The target was a Flavobacteriaceae protein containing a dinitrogenase iron-molybdenum cofactor biosynthesis domain, and the sequence used may represent only one domain of it. Its binding site spanned several helices and their neighbouring loops. The binder was an 85-residue minibinder.

Target sequence: MNVIIPVEDLEKDKSTLAKGFHNTNYACIYNTLNGNYEWLSTSKISTSEDNLSLALKRKGIYTIITSHMPYLALRLFKESGLSVYKSKGKNLEENIDLFLKNELDTFSPQIQFKASSCSSSCSSCDTSCN

Starting binder sequence: SPEYRPGMTPREYLLEILRSIRDTLKARDVGAEELERMLDFARENARNNPVFKMALDSISDVLVVEGDAELAKAMAVEFADEVAQ

The target's site combined nonpolar residues, including Phe21, Leu52, Pro70, Leu72, Leu76, Phe77 and Phe113, with polar ones such as His22, Asn23 and Ser48. The binder met it mainly through helices 3 and 4. Every structure described here was modelled, and every outcome was a prediction drawn from those models, not a measurement. Each trial modified the working design, the best sequence up to that point.

The first trial, S58V, replaced a helix 3 serine that lay against target Leu72 and Leu76. Next to the working design, the variant was predicted to bind worse. No reliable bound arrangement emerged, but a branched side chain may have been too bulky beside the two leucines.

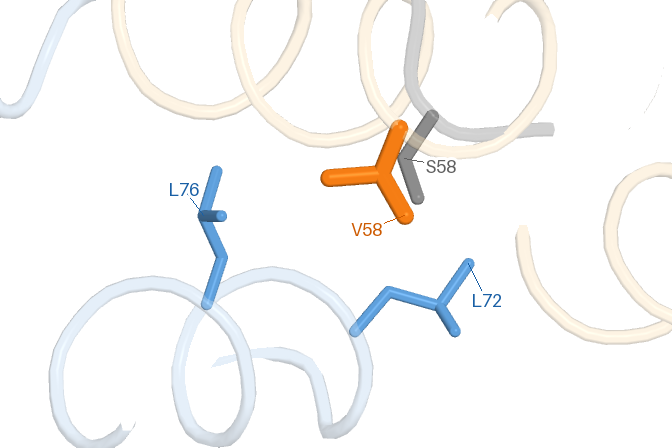
S58V is shown with target Leu72 and Leu76, with the old side chain in gray, the new one in orange and target residues in blue. Here and below, any dashes link polar atoms that lie close in one sampled model; the discussion ignores those that don't recur across predictions.

K53T+E82V altered binder Lys53, which hydrogen-bonded to the backbone of target Ser48, and binder Glu82, which touched target Pro70 and bonded to the Tyr71 backbone. The computed result was a loss relative to the working design. The complex could not be modelled with confidence, and the loss of either hydrogen bond could have contributed.

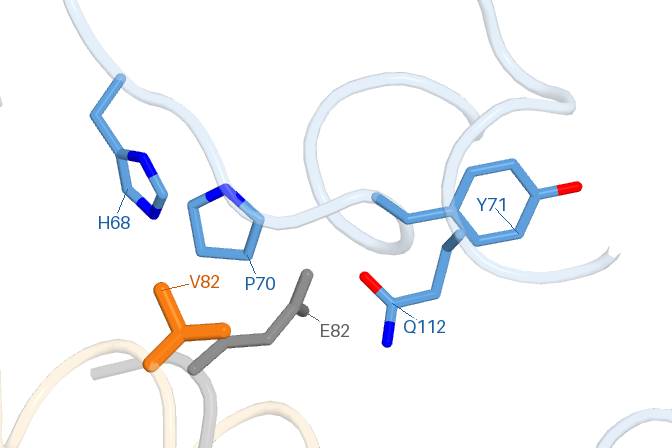
E82V is shown with target Pro70 and Tyr71.

A55R put arginine in place of a helix 3 alanine resting on target Leu72. Predicted affinity declined. The variant had no dependable placement, plausibly because a long, charged side chain fitted poorly where a methyl group had met leucine.

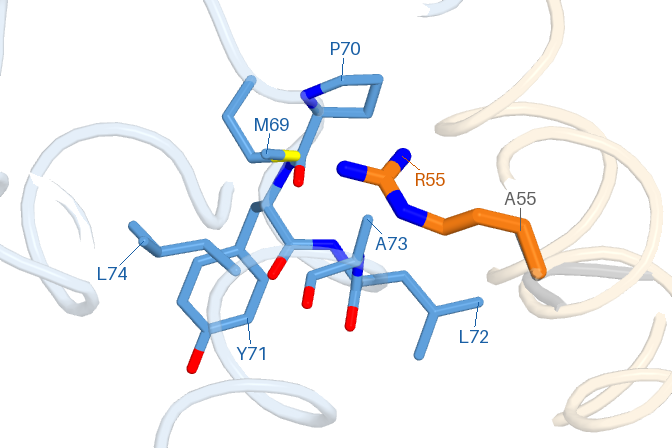
A55R is overlaid on the earlier design's pose, near target Pro70, Leu72 and Ala73.

K53N shortened the binder lysine that reached target Ser48. The mutation was neutral for predicted binding and was not retained. Asn53 made no persistent target contact, and binder Asn48 no longer touched target Ser43, suggesting that both interactions were dispensable.

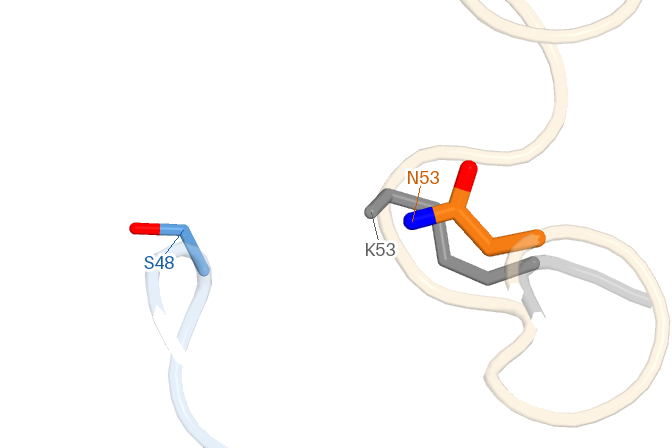
K53N is shown with target Ser48.

E78D+F79G changed adjacent helix 4 residues: Glu78, which lay against target Phe113 and Lys114, and Phe79, which covered target Pro70. Modelled binding deteriorated, and no trustworthy complex was obtained. Glycine removes an aromatic surface and tends to destabilize helices, although its effect could not be separated from that of the aspartate.

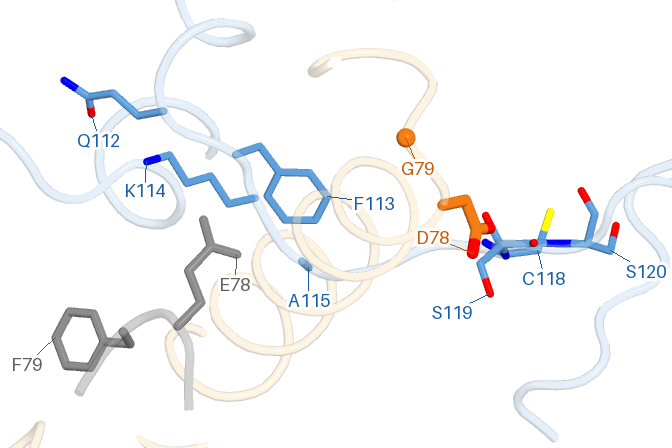
E78D+F79G is overlaid on the earlier design's pose, near target Gln112, Phe113 and Lys114.

R11P+E78W+Q85I replaced binder Glu78 again, along with Arg11 in helix 1, which touched target Asn23 and Thr24 and bonded to the Asn23 backbone, and the binder's terminal Gln85, whose backbone bonded to target Lys19. The variant was predicted to engage the target less strongly than the working design did. Its position was uncertain, and helix disruption by proline was only one possible cause.

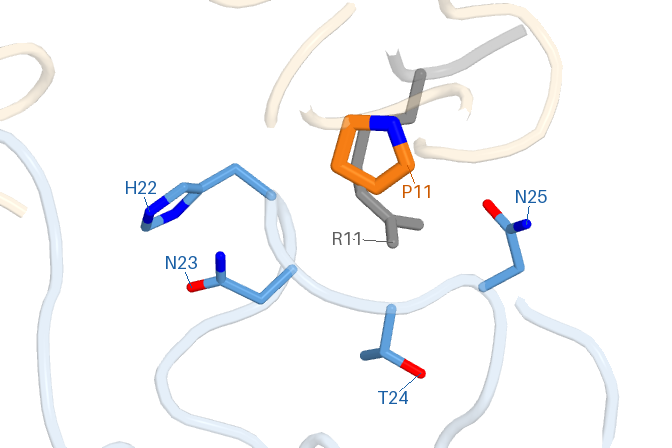
R11P is shown with target His22, Asn23, Thr24 and Asn25.

E78I exchanged the binder glutamate beside target Phe113 and Lys114 for a branched hydrophobic residue. Compared with the working design, this variant was expected to bind worse. Its contacts could not be assigned reliably, but the position may have needed a polar or more flexible side chain.

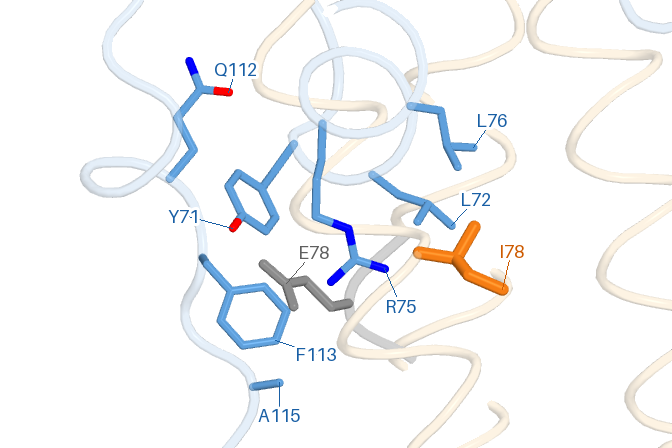
E78I is overlaid on the earlier design's pose, near target Tyr71, Gln112 and Phe113.

E78Q converted the same glutamate, still beside target Phe113 and Lys114, to its amide. The predicted result was a large gain, and the variant became the working design. Gln78 only grazed target Tyr71, Gln112 and Phe113, while binder Asn48 lost its contact with target Ser43, so the contacts did not explain the gain. Removing the charge while preserving length and polarity may have lowered the cost of partly shielding this side chain from water.

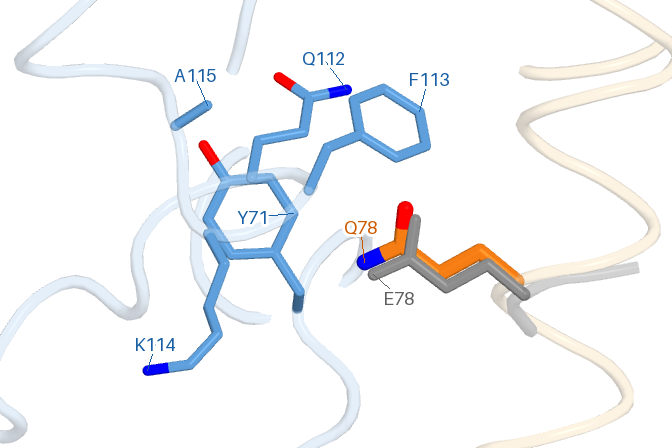
E78Q is shown with target Tyr71, Gln112, Phe113 and Lys114.

F52Y+F79K altered two binder phenylalanines, Phe52 against target His22 and Phe79 against target Pro70. Computed affinity fell far below that of the working design, with no credible bound arrangement. Lysine was probably a poor substitute for a ring lying on proline, though the added tyrosine hydroxyl could also have mattered.

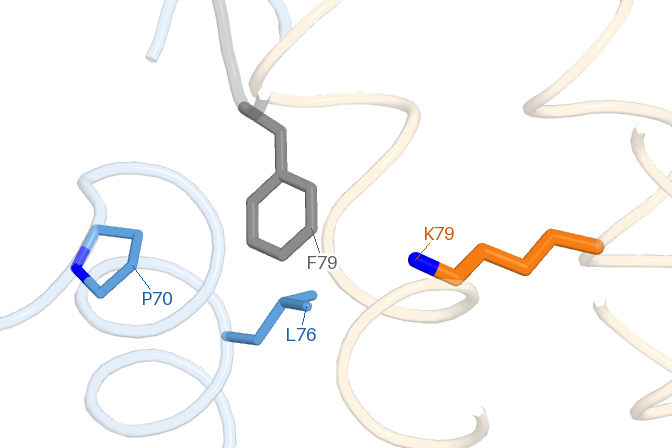
F79K is overlaid on the earlier design's pose, with target Pro70 and Leu76.

I59E replaced a helix 3 isoleucine in contact with target Leu72. The mutation was a major setback for predicted binding. The binder could not be placed confidently, consistent with a penalty for bringing a carboxylate against a hydrophobic side chain.

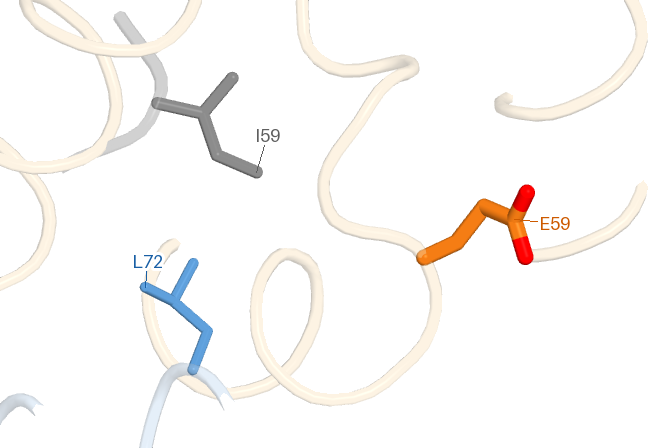
I59E is overlaid on the earlier design's pose, beside target Leu72.

F52N+V62T changed two helix 3 residues: Phe52, which leaned on target His22, and Val62, which had no stable target contact. Modelled binding improved greatly, and both mutations were carried forward. Asn52 still touched His22 and added a hydrogen bond to its backbone, whereas Thr62 formed no lasting contact. Elsewhere, binder Asn49 gained bonds to target Asn25 and the Thr24 backbone, and binder Val51 reached target Phe77. This polar network offered a plausible explanation, but neither mutation was tested alone.

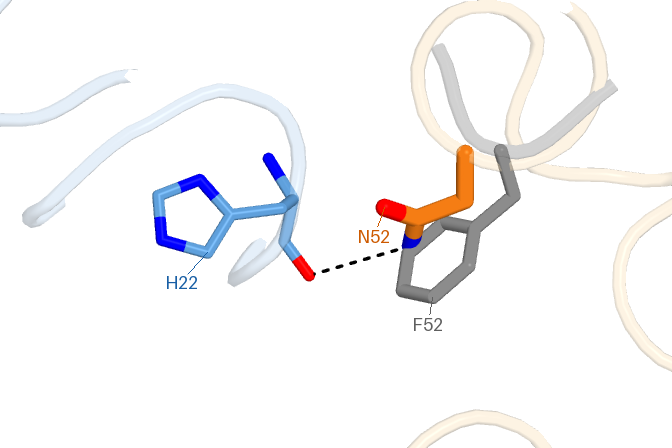
F52N is shown with target His22.

E82F replaced the helix 4 glutamate that lay against target Pro70 and Tyr71 and bonded to the Tyr71 backbone. The variant was predicted to engage the target far less strongly than the working design did, and its placement was unreliable. Phenylalanine, like the valine tried earlier, could not reproduce that side-chain hydrogen bond, which suggested that the bond helped anchor helix 4.

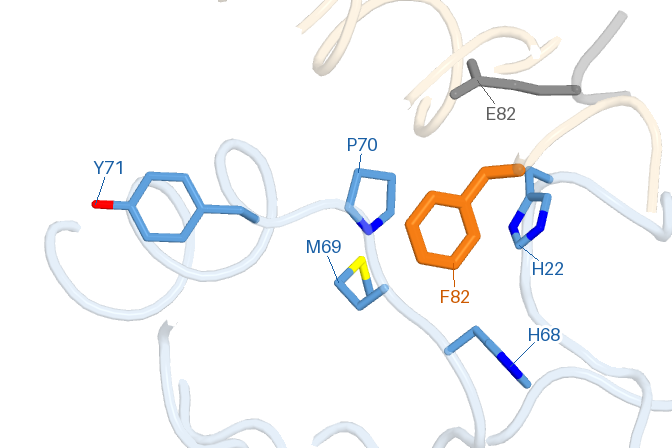
E82F is shown with target His22, Pro70 and Tyr71.

P50T+K53Y changed binder Pro50, which sat against target Thr42 and Leu52, and binder Lys53, which by then only brushed target Ser48. Next to the working design, the variant was predicted to bind far worse. Thr50 kept only the Leu52 contact, Tyr53 rested on Ser48, and binder Arg47 gained a salt bridge with target Glu49. However, binder Ala55 and Ser58 both parted from target Leu72, suggesting a shift of helix 3 that the salt bridge could not offset.

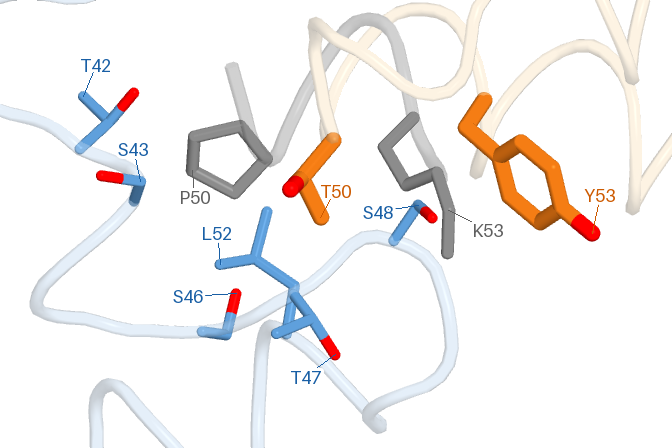
P50T+K53Y is shown with target Thr42, Ser48 and Leu52.

N49L+V51F+N52F altered three nearby binder residues. Asn49, in a loop, had bonded to target Asn25 and the backbones of Phe21 and Thr24. In helix 3, Val51 had touched target Phe21 and Phe77, while binder Asn52 had bonded to the backbone of target His22. The computed result was a gain, and this variant became the working design. Leu49 only skimmed Asn25, and the restored Phe52 met His22 without the hydrogen bond, but Phe51 contacted target Phe21, His22, Leu52, Met69, Pro70, Ala73 and Phe77. Binder Arg11 also gained contact with target Thr24 and a bond to Asn25, and binder Pro50 reached target Ser43. Filling a largely hydrophobic pocket probably outweighed the lost hydrogen bonds, although no variant isolated V51F.

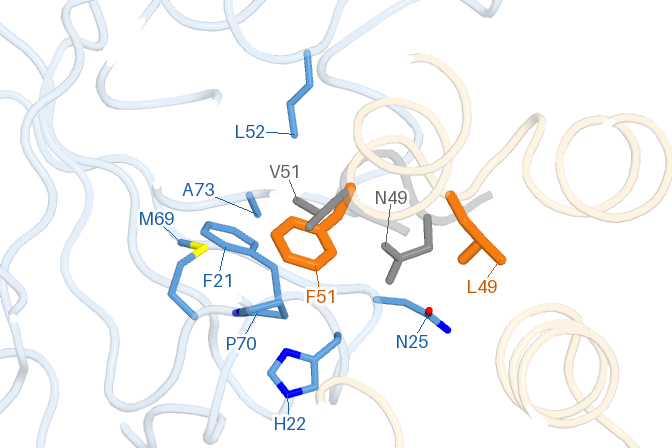
V51F and N49L are shown with target Phe21, His22, Asn25, Leu52, Met69, Pro70 and Ala73.

L63D+M75Q replaced Leu63 in helix 3, which had no consistent target contact, and Met75 in helix 4, which touched target Leu72 and Phe113. Predicted affinity declined. Asp63 likewise made no stable contact, and Gln75 only lightly touched target Leu72 and Arg75. Binder Phe51 traded target Met69, Pro70 and Ala73 for Thr42 and Ile45, and its backbone bonded to target His22. Either mutation may thus have disturbed the seating of the binder beyond its own position.

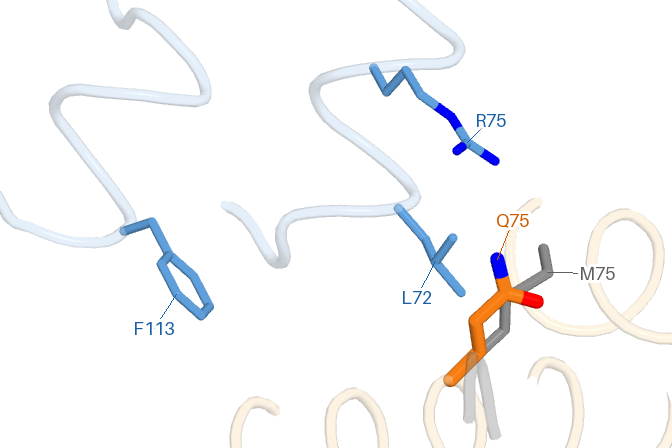
M75Q is shown with target Leu72, Arg75 and Phe113.

E82V+V83T+Q85D changed the binder's C-terminal end. Glu82 had touched target Pro70 and bonded to the Tyr71 backbone, binder Val83 had lain against target His22, and the backbone of binder Gln85 had bonded to target Asn23. The combination was a severe setback for predicted binding and yielded no convincing complex. This agreed with the other replacements of Glu82, though the accompanying mutations may have added to the loss.

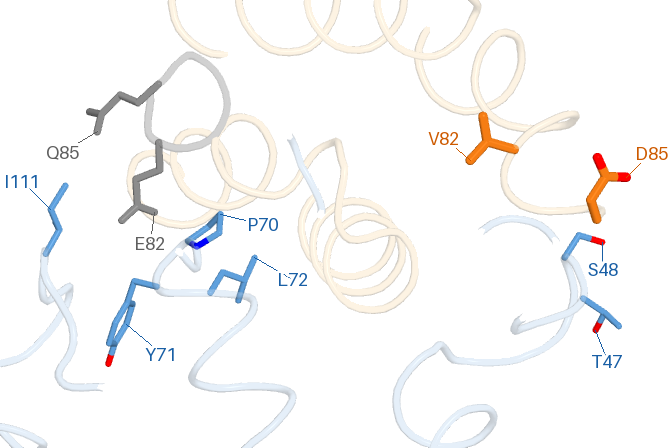
E82V and Q85D are overlaid on the earlier design's pose, with target Pro70, Tyr71 and Leu72.

The best design overall carried N49L+V51F+V62T+E78Q, with position 52 returned to phenylalanine. Its predicted binding was far better than that of the starting binder, and its interface was modelled with confidence.

Final binder sequence: SPEYRPGMTPREYLLEILRSIRDTLKARDVGAEELERMLDFARENARNLPFFKMALDSISDTLVVEGDAELAKAMAVQFADEVAQ

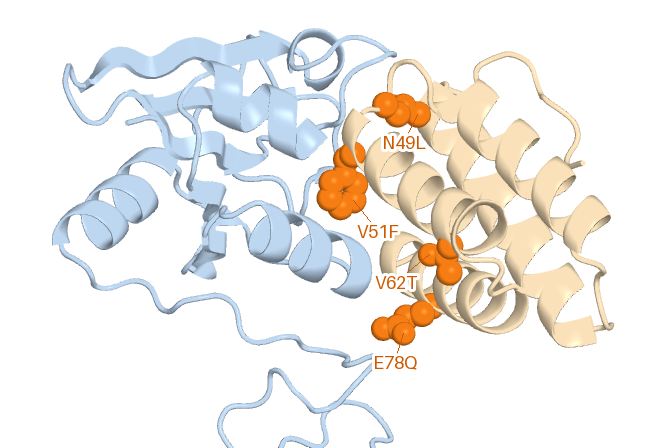
The final complex is shown with the target in pale blue, the binder in pale orange and the side chains that differ from the start as orange spheres.

Taken together, the predictions favored a largely hydrophobic face on binder helix 3. An aromatic ring at position 51 occupied the pocket around target Phe21, Met69 and Phe77, supported by binder Pro50 and Met54. Against target Leu72, the models preferred small residues at binder positions 55 and 58 and a nonpolar one at 59. Position 52 met target His22 as either phenylalanine or asparagine, depending on the accompanying mutations, and position 53 tolerated asparagine.

On helix 4, the predictions favored neutral, polar glutamine at 78 over glutamate or isoleucine, and glutamate at 82 to bond with the backbone of target Tyr71. Methionine at 75 and phenylalanine at 79 also appeared worth keeping, although that evidence came only from combined mutations. The clearest changes to avoid were added bulk or charge facing target Leu72 and hydrophobic replacement of binder Glu82.